Biochemist: Our target is a putative S-adenosylmethionine-dependent methyltransferase from Lactobacillales, and the sequence may be only one domain of it. The binder is a nanobody, and I number both chains sequentially from their first residue.
Target: MANLDLQFADKRKYDHVLDIGVGNGATTKYISTHFFCNSIIGIDISEKAIEQAKTKNLENNIRFEKRDIKETQYPSESFELICAFQNHFHWEDLHQSFLEIKRIMSKDGILL
Starting nanobody: QVQLQESGGGLVQAGGSLRLSCAVSGITVSGVNMYWYRQAPGKQRELVAIIFPTGSTLYADSAKGRFTISRDNTKNTVYLQMDNLKPEDTAVYYCNAILDADSYWGQGTQVTVSS

Modelled complex:
């Protein structure tokens, strides 16, 4: 699909949303403005990325946490929308990261 | 500066109930995600429940239908109501808050469920 984000920028409301690898916060901002999201968590392994992303995303429903996607500790089937397009996984880490994403994604969840 | 203090743990028989409290200072509980975790001896710490600033909640499968996270903003306190307790719920329970990429933990409160 040539523009997956635009096809999923529909009227569905997402209760719990996860943005993986937030970087400078631009992807988190995009999600918050193009999807109807009740609560958003952004995660990154870099403390500096978390600090920077927070400055761009001041809304009360957006929180940032330092977490490793390979083992987030979130409950299974927690998130209805997960964004991971900006991530670079090393070969060694890809399998573990995908398994964790599948674990925490809800049954009707969408991965972008 | 940020301090979290859990209380309300104890010994209870299976099928019983306990209410845990987490008194918080240095941050406002409605402005951050607040968490309950638990850790049984020799096991990895696991997340039990989340309450978001919006008031929405998430629960581990083991807690759904039995545990309820809530907060009292006037007392700046977070609660975990635990009903229909089982021996496998035996653990030290911790409350947790994250602010500016820093993670803050309480000292924990022991919950022991006897059969």
Each effect we discuss is read from how a structure prediction model scores the interface, so structures and outcomes alike are computed, not measured. Take P to K at position 53 first. P53 is in CDR2 and packs against the target's R63. What's the likely effect?

Structural biologist: Likely a large loss in predicted binding, so the working design keeps P53. The model can't place K53 reliably against the target. Lysine is positively charged, and so is R63, so repulsion is a plausible reason.

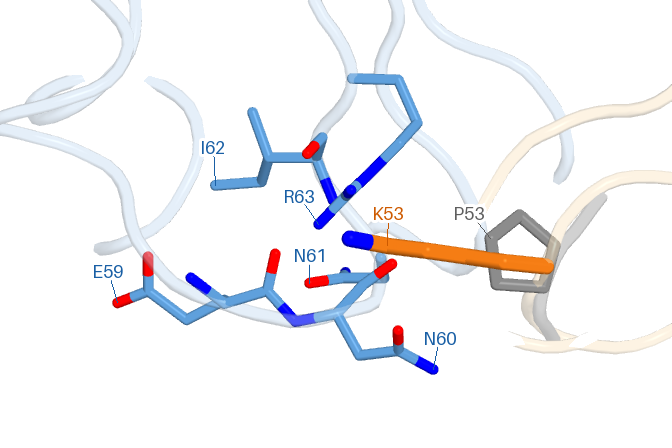
P53 (gray) and K53 (orange), the mutant laid onto the earlier design's pose, with the target's N60, N61 and R63 in blue. Throughout, dashed lines are the polar contacts of just the one model drawn; the text goes by what most predictions agree on, which may be fewer bonds.

Biochemist: Now I to L at position 50, also in CDR2. I50 makes only slight contact with the target's Y74. Tighter or looser binding?

Structural biologist: Tighter, by prediction, and L50 joins the working design. Its own contact with Y74 stays just as slight. The changes appear elsewhere: the binder's Y35 now packs on the target's E65 and adds a hydrogen bond to R67, while the binder's L47 reaches Q73. Leucine and isoleucine are equally greasy and differ only in shape, so a small resettling of the interface may be the cause.

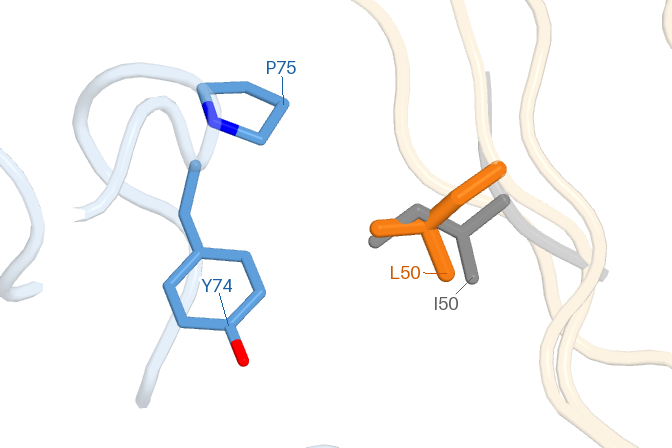
I50 (gray) and L50 (orange), with the target's Y74 and P75 in blue.

Biochemist: Y35 sits in CDR1, where it hydrogen-bonds to the target's E65 and R67 and packs on E65. Is the Y to H mutant at position 35 predicted to bind more strongly?

Structural biologist: No, it appears to bind far more weakly, and Y35 stays. H35 keeps both hydrogen bonds but loses the packing on E65, even as the binder's L47 gains contact with Y74. Histidine's ring is smaller than tyrosine's, so it probably covers less of the target here.

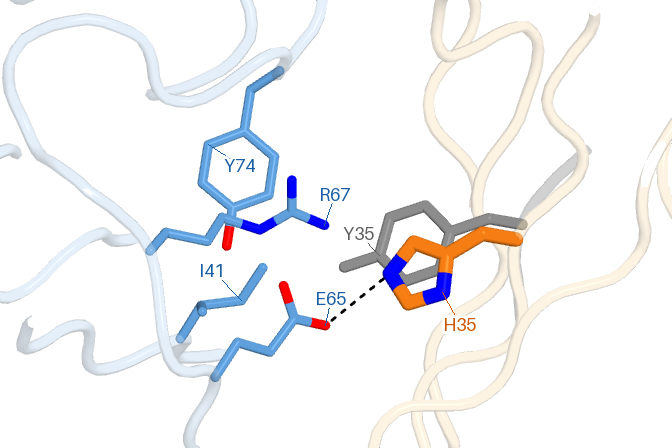
Y35 (gray) and H35 (orange), with the target's I41, E65, R67 and Y74 in blue.

Biochemist: Next, two CDR2 mutations together: T to S at position 54 and L to I at position 58. T54 hydrogen-bonds to the target's S39 and packs on N61; L58 packs on H16 and S78. Is this double mutant better, worse, or the same as the working design?

Structural biologist: Worse, according to the model, so T54 and L58 both remain. S54 keeps the hydrogen bond to S39 but drops the packing on N61, as might be expected when threonine's methyl group goes. I58 holds its old contacts and adds P75, while the binder's S56 no longer packs on H16. The pair was tried together, so neither mutation can be blamed alone.

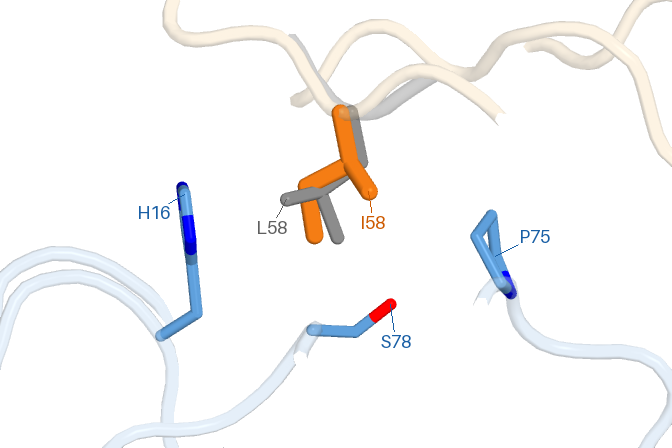
L58 (gray) and I58 (orange), with the target's H16, P75 and S78 in blue.

Biochemist: Does combining P to K at position 53 with D to S at position 100 reduce how well the binder holds on? P53 packs on the target's R63. D100, in CDR3, packs on K54 and forms a salt bridge with it.

Structural biologist: Yes, the predicted hold is greatly reduced, and the working design is unchanged. Neither new side chain gets a dependable position at the interface. K53 was just as damaging by itself, so this result says little about S100, although serine has no charge with which to pair with K54.

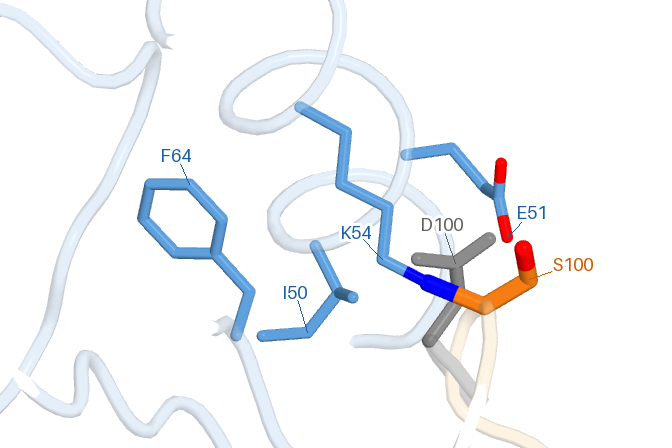
D100 (gray) and S100 (orange), with the target's I50, E51, K54 and F64 in blue.

Biochemist: Then take position 100 alone, D to Y. The aspartate there has its packing and salt bridge with the target's K54. What's the likely effect?

Structural biologist: Likely no real change in predicted binding, so D100 stays. Y100 gives up the salt bridge but packs on both I50 and K54 of the target, and its backbone hydrogen-bonds to the backbone of K66. The binder's Y35 also gains packing on R67, while its N33 loses packing on R63. The larger aromatic surface may make up for the missing charge.

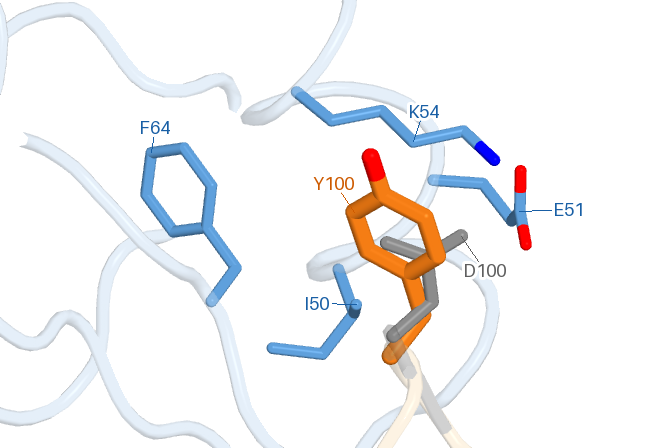
D100 (gray) and Y100 (orange), with the target's I50, E51, K54 and F64 in blue.

Biochemist: Back to CDR1, with V to L at position 32 and Y to S at position 35. V32 only grazes the target's R63, whereas Y35 packs on E65 and hydrogen-bonds to E65 and R67. Tighter or looser?

Structural biologist: Much looser, in the prediction, and neither mutation is kept. The model finds no trustworthy placement for either residue. Serine lacks the aromatic ring that packs on E65, which probably hurts, but L32 came along with it and its share is unknown.

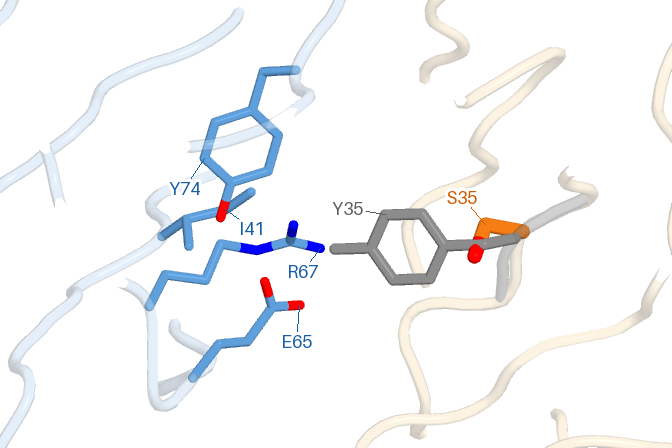
Y35 (gray) and S35 (orange), the mutant laid onto the earlier design's pose, with the target's I41, E65, R67 and Y74 in blue.

Biochemist: Is the D to K mutant at position 100 predicted to bind the target more strongly? It replaces the residue that packs on and forms a salt bridge with the target's K54.

Structural biologist: No, it appears to bind far more weakly, and D100 stays. K100 has no reliable position in the model. The mutation swaps a negative charge for a positive one beside the positive K54, so attraction likely becomes repulsion.

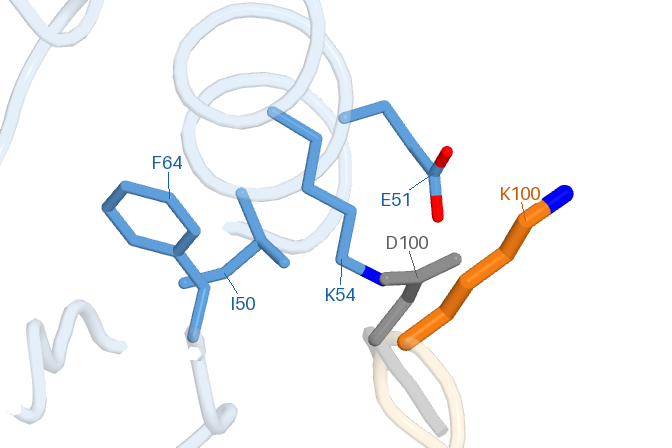
D100 (gray) and K100 (orange), with the target's I50, E51, K54 and F64 in blue.

Biochemist: Now L to I at position 50, which restores the original residue, together with D to G at position 100. L50 barely meets the target's Y74; D100 has its salt bridge and packing with K54. Better, worse, or the same as the working design?

Structural biologist: About the same, by prediction, so L50 and D100 remain. I50 makes slight contact with Y74 and P75. G100 loses the side-chain contacts with K54, but its backbone hydrogen-bonds to the backbone of K66. That bond may offset some of the loss, though the two mutations can't be separated.

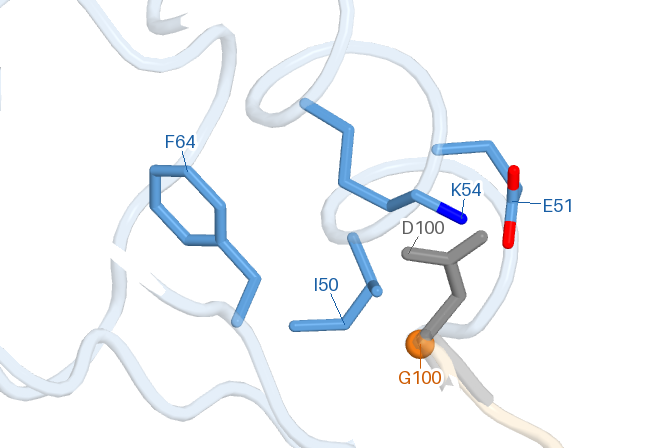
D100 (gray) and G100 (orange), with the target's I50, E51, K54 and F64 in blue.

Biochemist: L58 packs on the target's H16 and S78. Does L to Y at position 58 reduce how well the binder holds onto the target?

Structural biologist: Yes, the modelled hold drops sharply, and L58 stays. Y58 can't be placed with any confidence. Tyrosine is bulkier and more polar than leucine, so it probably doesn't suit a spot filled by a compact greasy side chain.

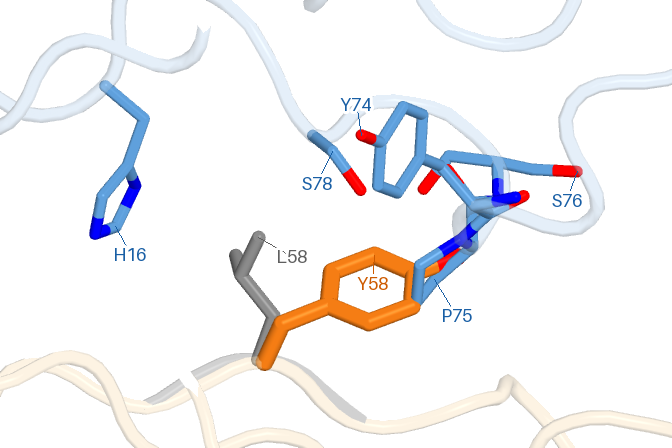
L58 (gray) and Y58 (orange), the mutant laid onto the earlier design's pose, with the target's H16, Y74, P75, S76 and S78 in blue.

Biochemist: In CDR3, I98 packs on the target's E65. What's the likely effect of I to V at position 98?

Structural biologist: Likely a gain in predicted binding, so V98 enters the working design beside L50. V98 packs on E65 just as I98 did. Valine is slightly smaller and still greasy, but the listed contacts don't explain the gain.

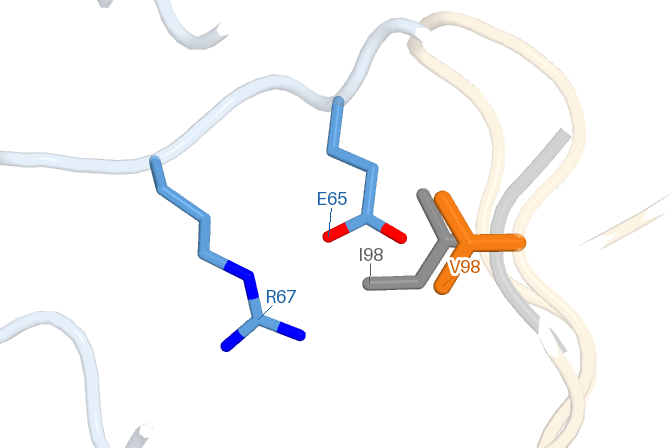
I98 (gray) and V98 (orange), with the target's E65 and R67 in blue.

Biochemist: T54 now packs on the target's N38 and N61 and hydrogen-bonds to S39. Tighter or looser binding after T to N at position 54?

Structural biologist: Much looser, the model suggests, so T54 stays. N54 hydrogen-bonds to N38, including its backbone, but loses the bond to S39 and the packing on N61. The binder's S56 also stops packing on H16. Asparagine is larger and more polar than threonine, and its new bonds apparently don't repay what is lost.

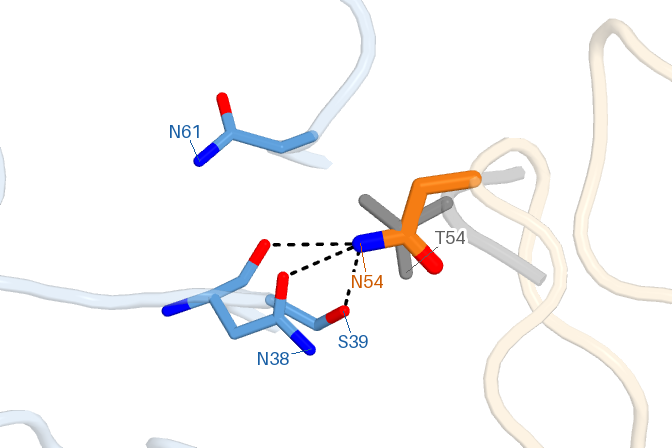
T54 (gray) and N54 (orange), with the target's N38, S39 and N61 in blue.

Biochemist: Let's return to L to I at position 58, this time with L to D at position 99 in CDR3. L58 packs on the target's H16 and S78, while L99 has no steady contact with the target. Is this double mutant predicted to bind more strongly?

Structural biologist: Yes, it appears to bind more strongly, and both mutations are carried forward. I58 packs on H16, P75 and S78. D99 forms a salt bridge with the target's R63, as does the neighboring D100, whose backbone also hydrogen-bonds to that of F64. The binder's L47 gains packing on Y74, though S56 loses its packing on H16. The new negative charge beside R63 is a likely contributor, but the pair isn't separated here.

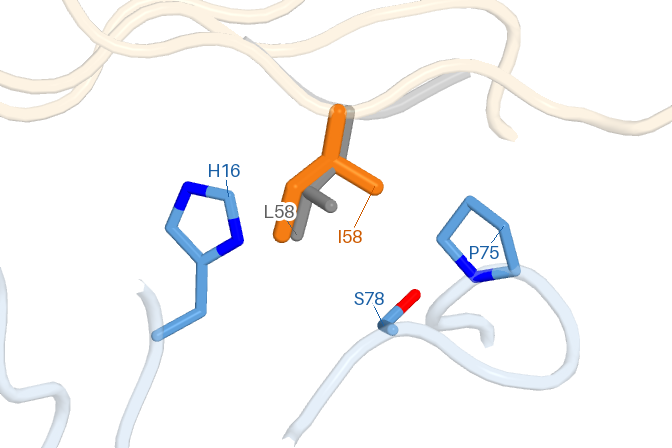
L58 (gray) and I58 (orange), with the target's H16, P75 and S78 in blue.

Biochemist: And I to V at position 58, where isoleucine now packs on the target's H16, P75 and S78? Better, worse, or the same?

Structural biologist: Worse, in the model's estimate, so I58 stays. V58 touches the same three residues. Valine is smaller, so it may simply fill the space less well.

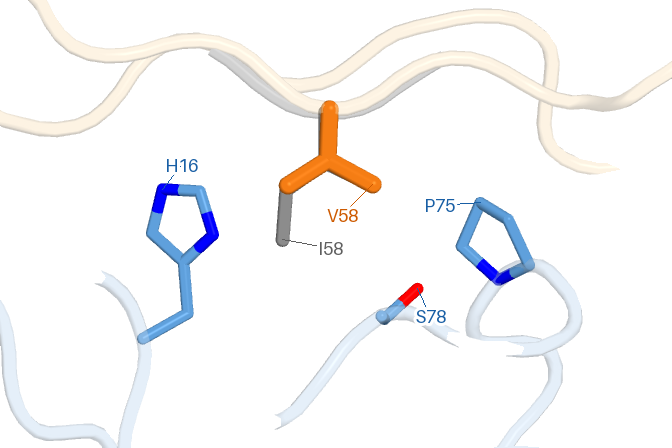
I58 (gray) and V58 (orange), with the target's H16, P75 and S78 in blue.

Biochemist: Does V to L at position 32 with Y to D at position 35 reduce the hold? V32 still only grazes the target's R63; Y35 packs on and hydrogen-bonds to E65.

Structural biologist: Yes, the predicted hold is greatly reduced, and both original residues stay. Neither replacement settles into a believable position. D35 would bring a negative charge towards the negative E65 and lacks tyrosine's ring, a likely problem, although L32 may also contribute.

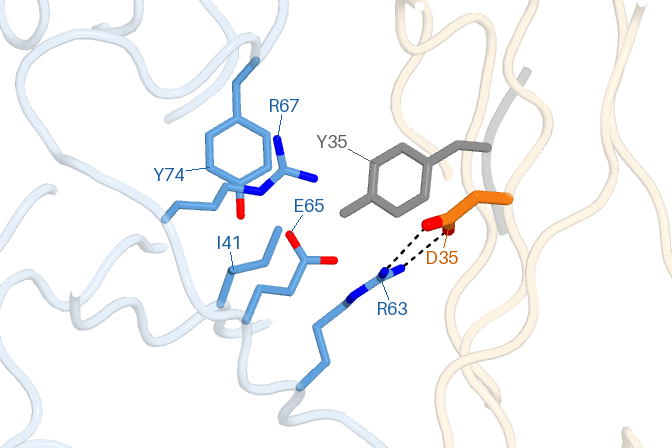
Y35 (gray) and D35 (orange), with the target's I41, R63, E65, R67 and Y74 in blue.

Biochemist: Consider Y to F at position 35 with Y to T at position 59. Y35 has its packing and hydrogen bond with the target's E65, and Y59, in CDR2, lightly touches P75. What's the likely effect?

Structural biologist: Likely a large loss in predicted binding, so neither mutation is kept. F35 still packs on E65 but can't make the hydrogen bond, since it lacks tyrosine's hydroxyl. T59 touches P75 as lightly as before. Elsewhere, the binder's L50 gains packing on Y74, while L47 loses its own and D100 loses its backbone bond to F64. The missing hydroxyl probably matters, but T59's share is unknown.

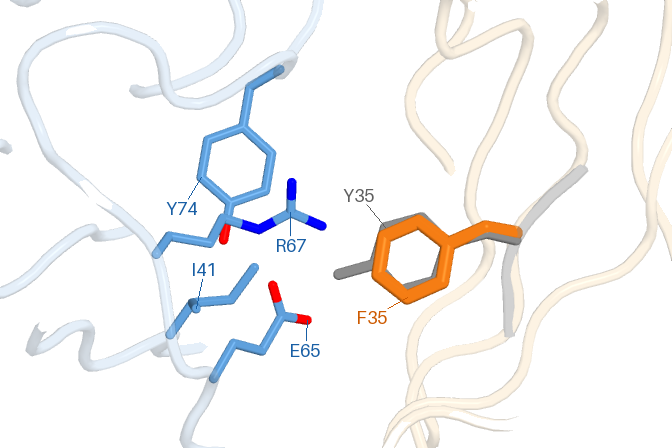
Y35 (gray) and F35 (orange), with the target's I41, E65, R67 and Y74 in blue.

Biochemist: So where does the working design end up?

Structural biologist: It carries L50, I58, V98 and D99, and is predicted to bind far more strongly than the starting nanobody.
Final nanobody: QVQLQESGGGLVQAGGSLRLSCAVSGITVSGVNMYWYRQAPGKQRELVALIFPTGSTIYADSAKGRFTISRDNTKNTVYLQMDNLKPEDTAVYYCNAVDDADSYWGQGTQVTVSS

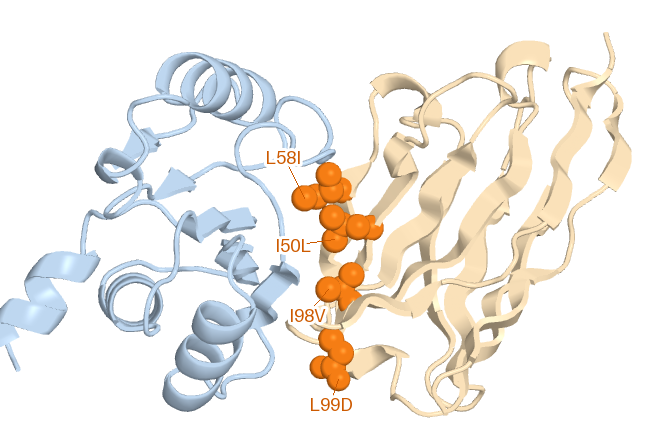
The whole final complex, with the target in pale blue, the binder in pale orange, and the side chains that differ from the start as orange spheres.

Biochemist: What does this target want from a binder?

Structural biologist: The predictions favor a tyrosine at position 35, offering both a ring to pack on the target's E65 and a hydroxyl to bond with it. Histidine, serine, aspartate and phenylalanine all fare much worse, though only histidine was tried alone. Position 54 favors threonine, which is small enough to pack on N61 while bonding to S39; asparagine costs a lot.

Position 58 wants a mid-sized greasy side chain against H16, P75 and S78. Tyrosine fails there and valine falls short of isoleucine. Whether isoleucine beats leucine is unsettled, because it lost alongside S54 and gained alongside D99.

Charge matters around R63 and K54. Avoid lysine at positions 53 and 100. An acid at position 99 looks promising beside R63, with the doubt that it arrived together with I58. At position 100, aspartate works, but tyrosine does about as well, so the salt bridge there isn't indispensable.

Leucine at position 50 and valine at position 98 are favored too, for reasons the contacts don't make clear. F52, N33 and S56 also meet the target in the final model, but no mutation tested them, so their importance remains open.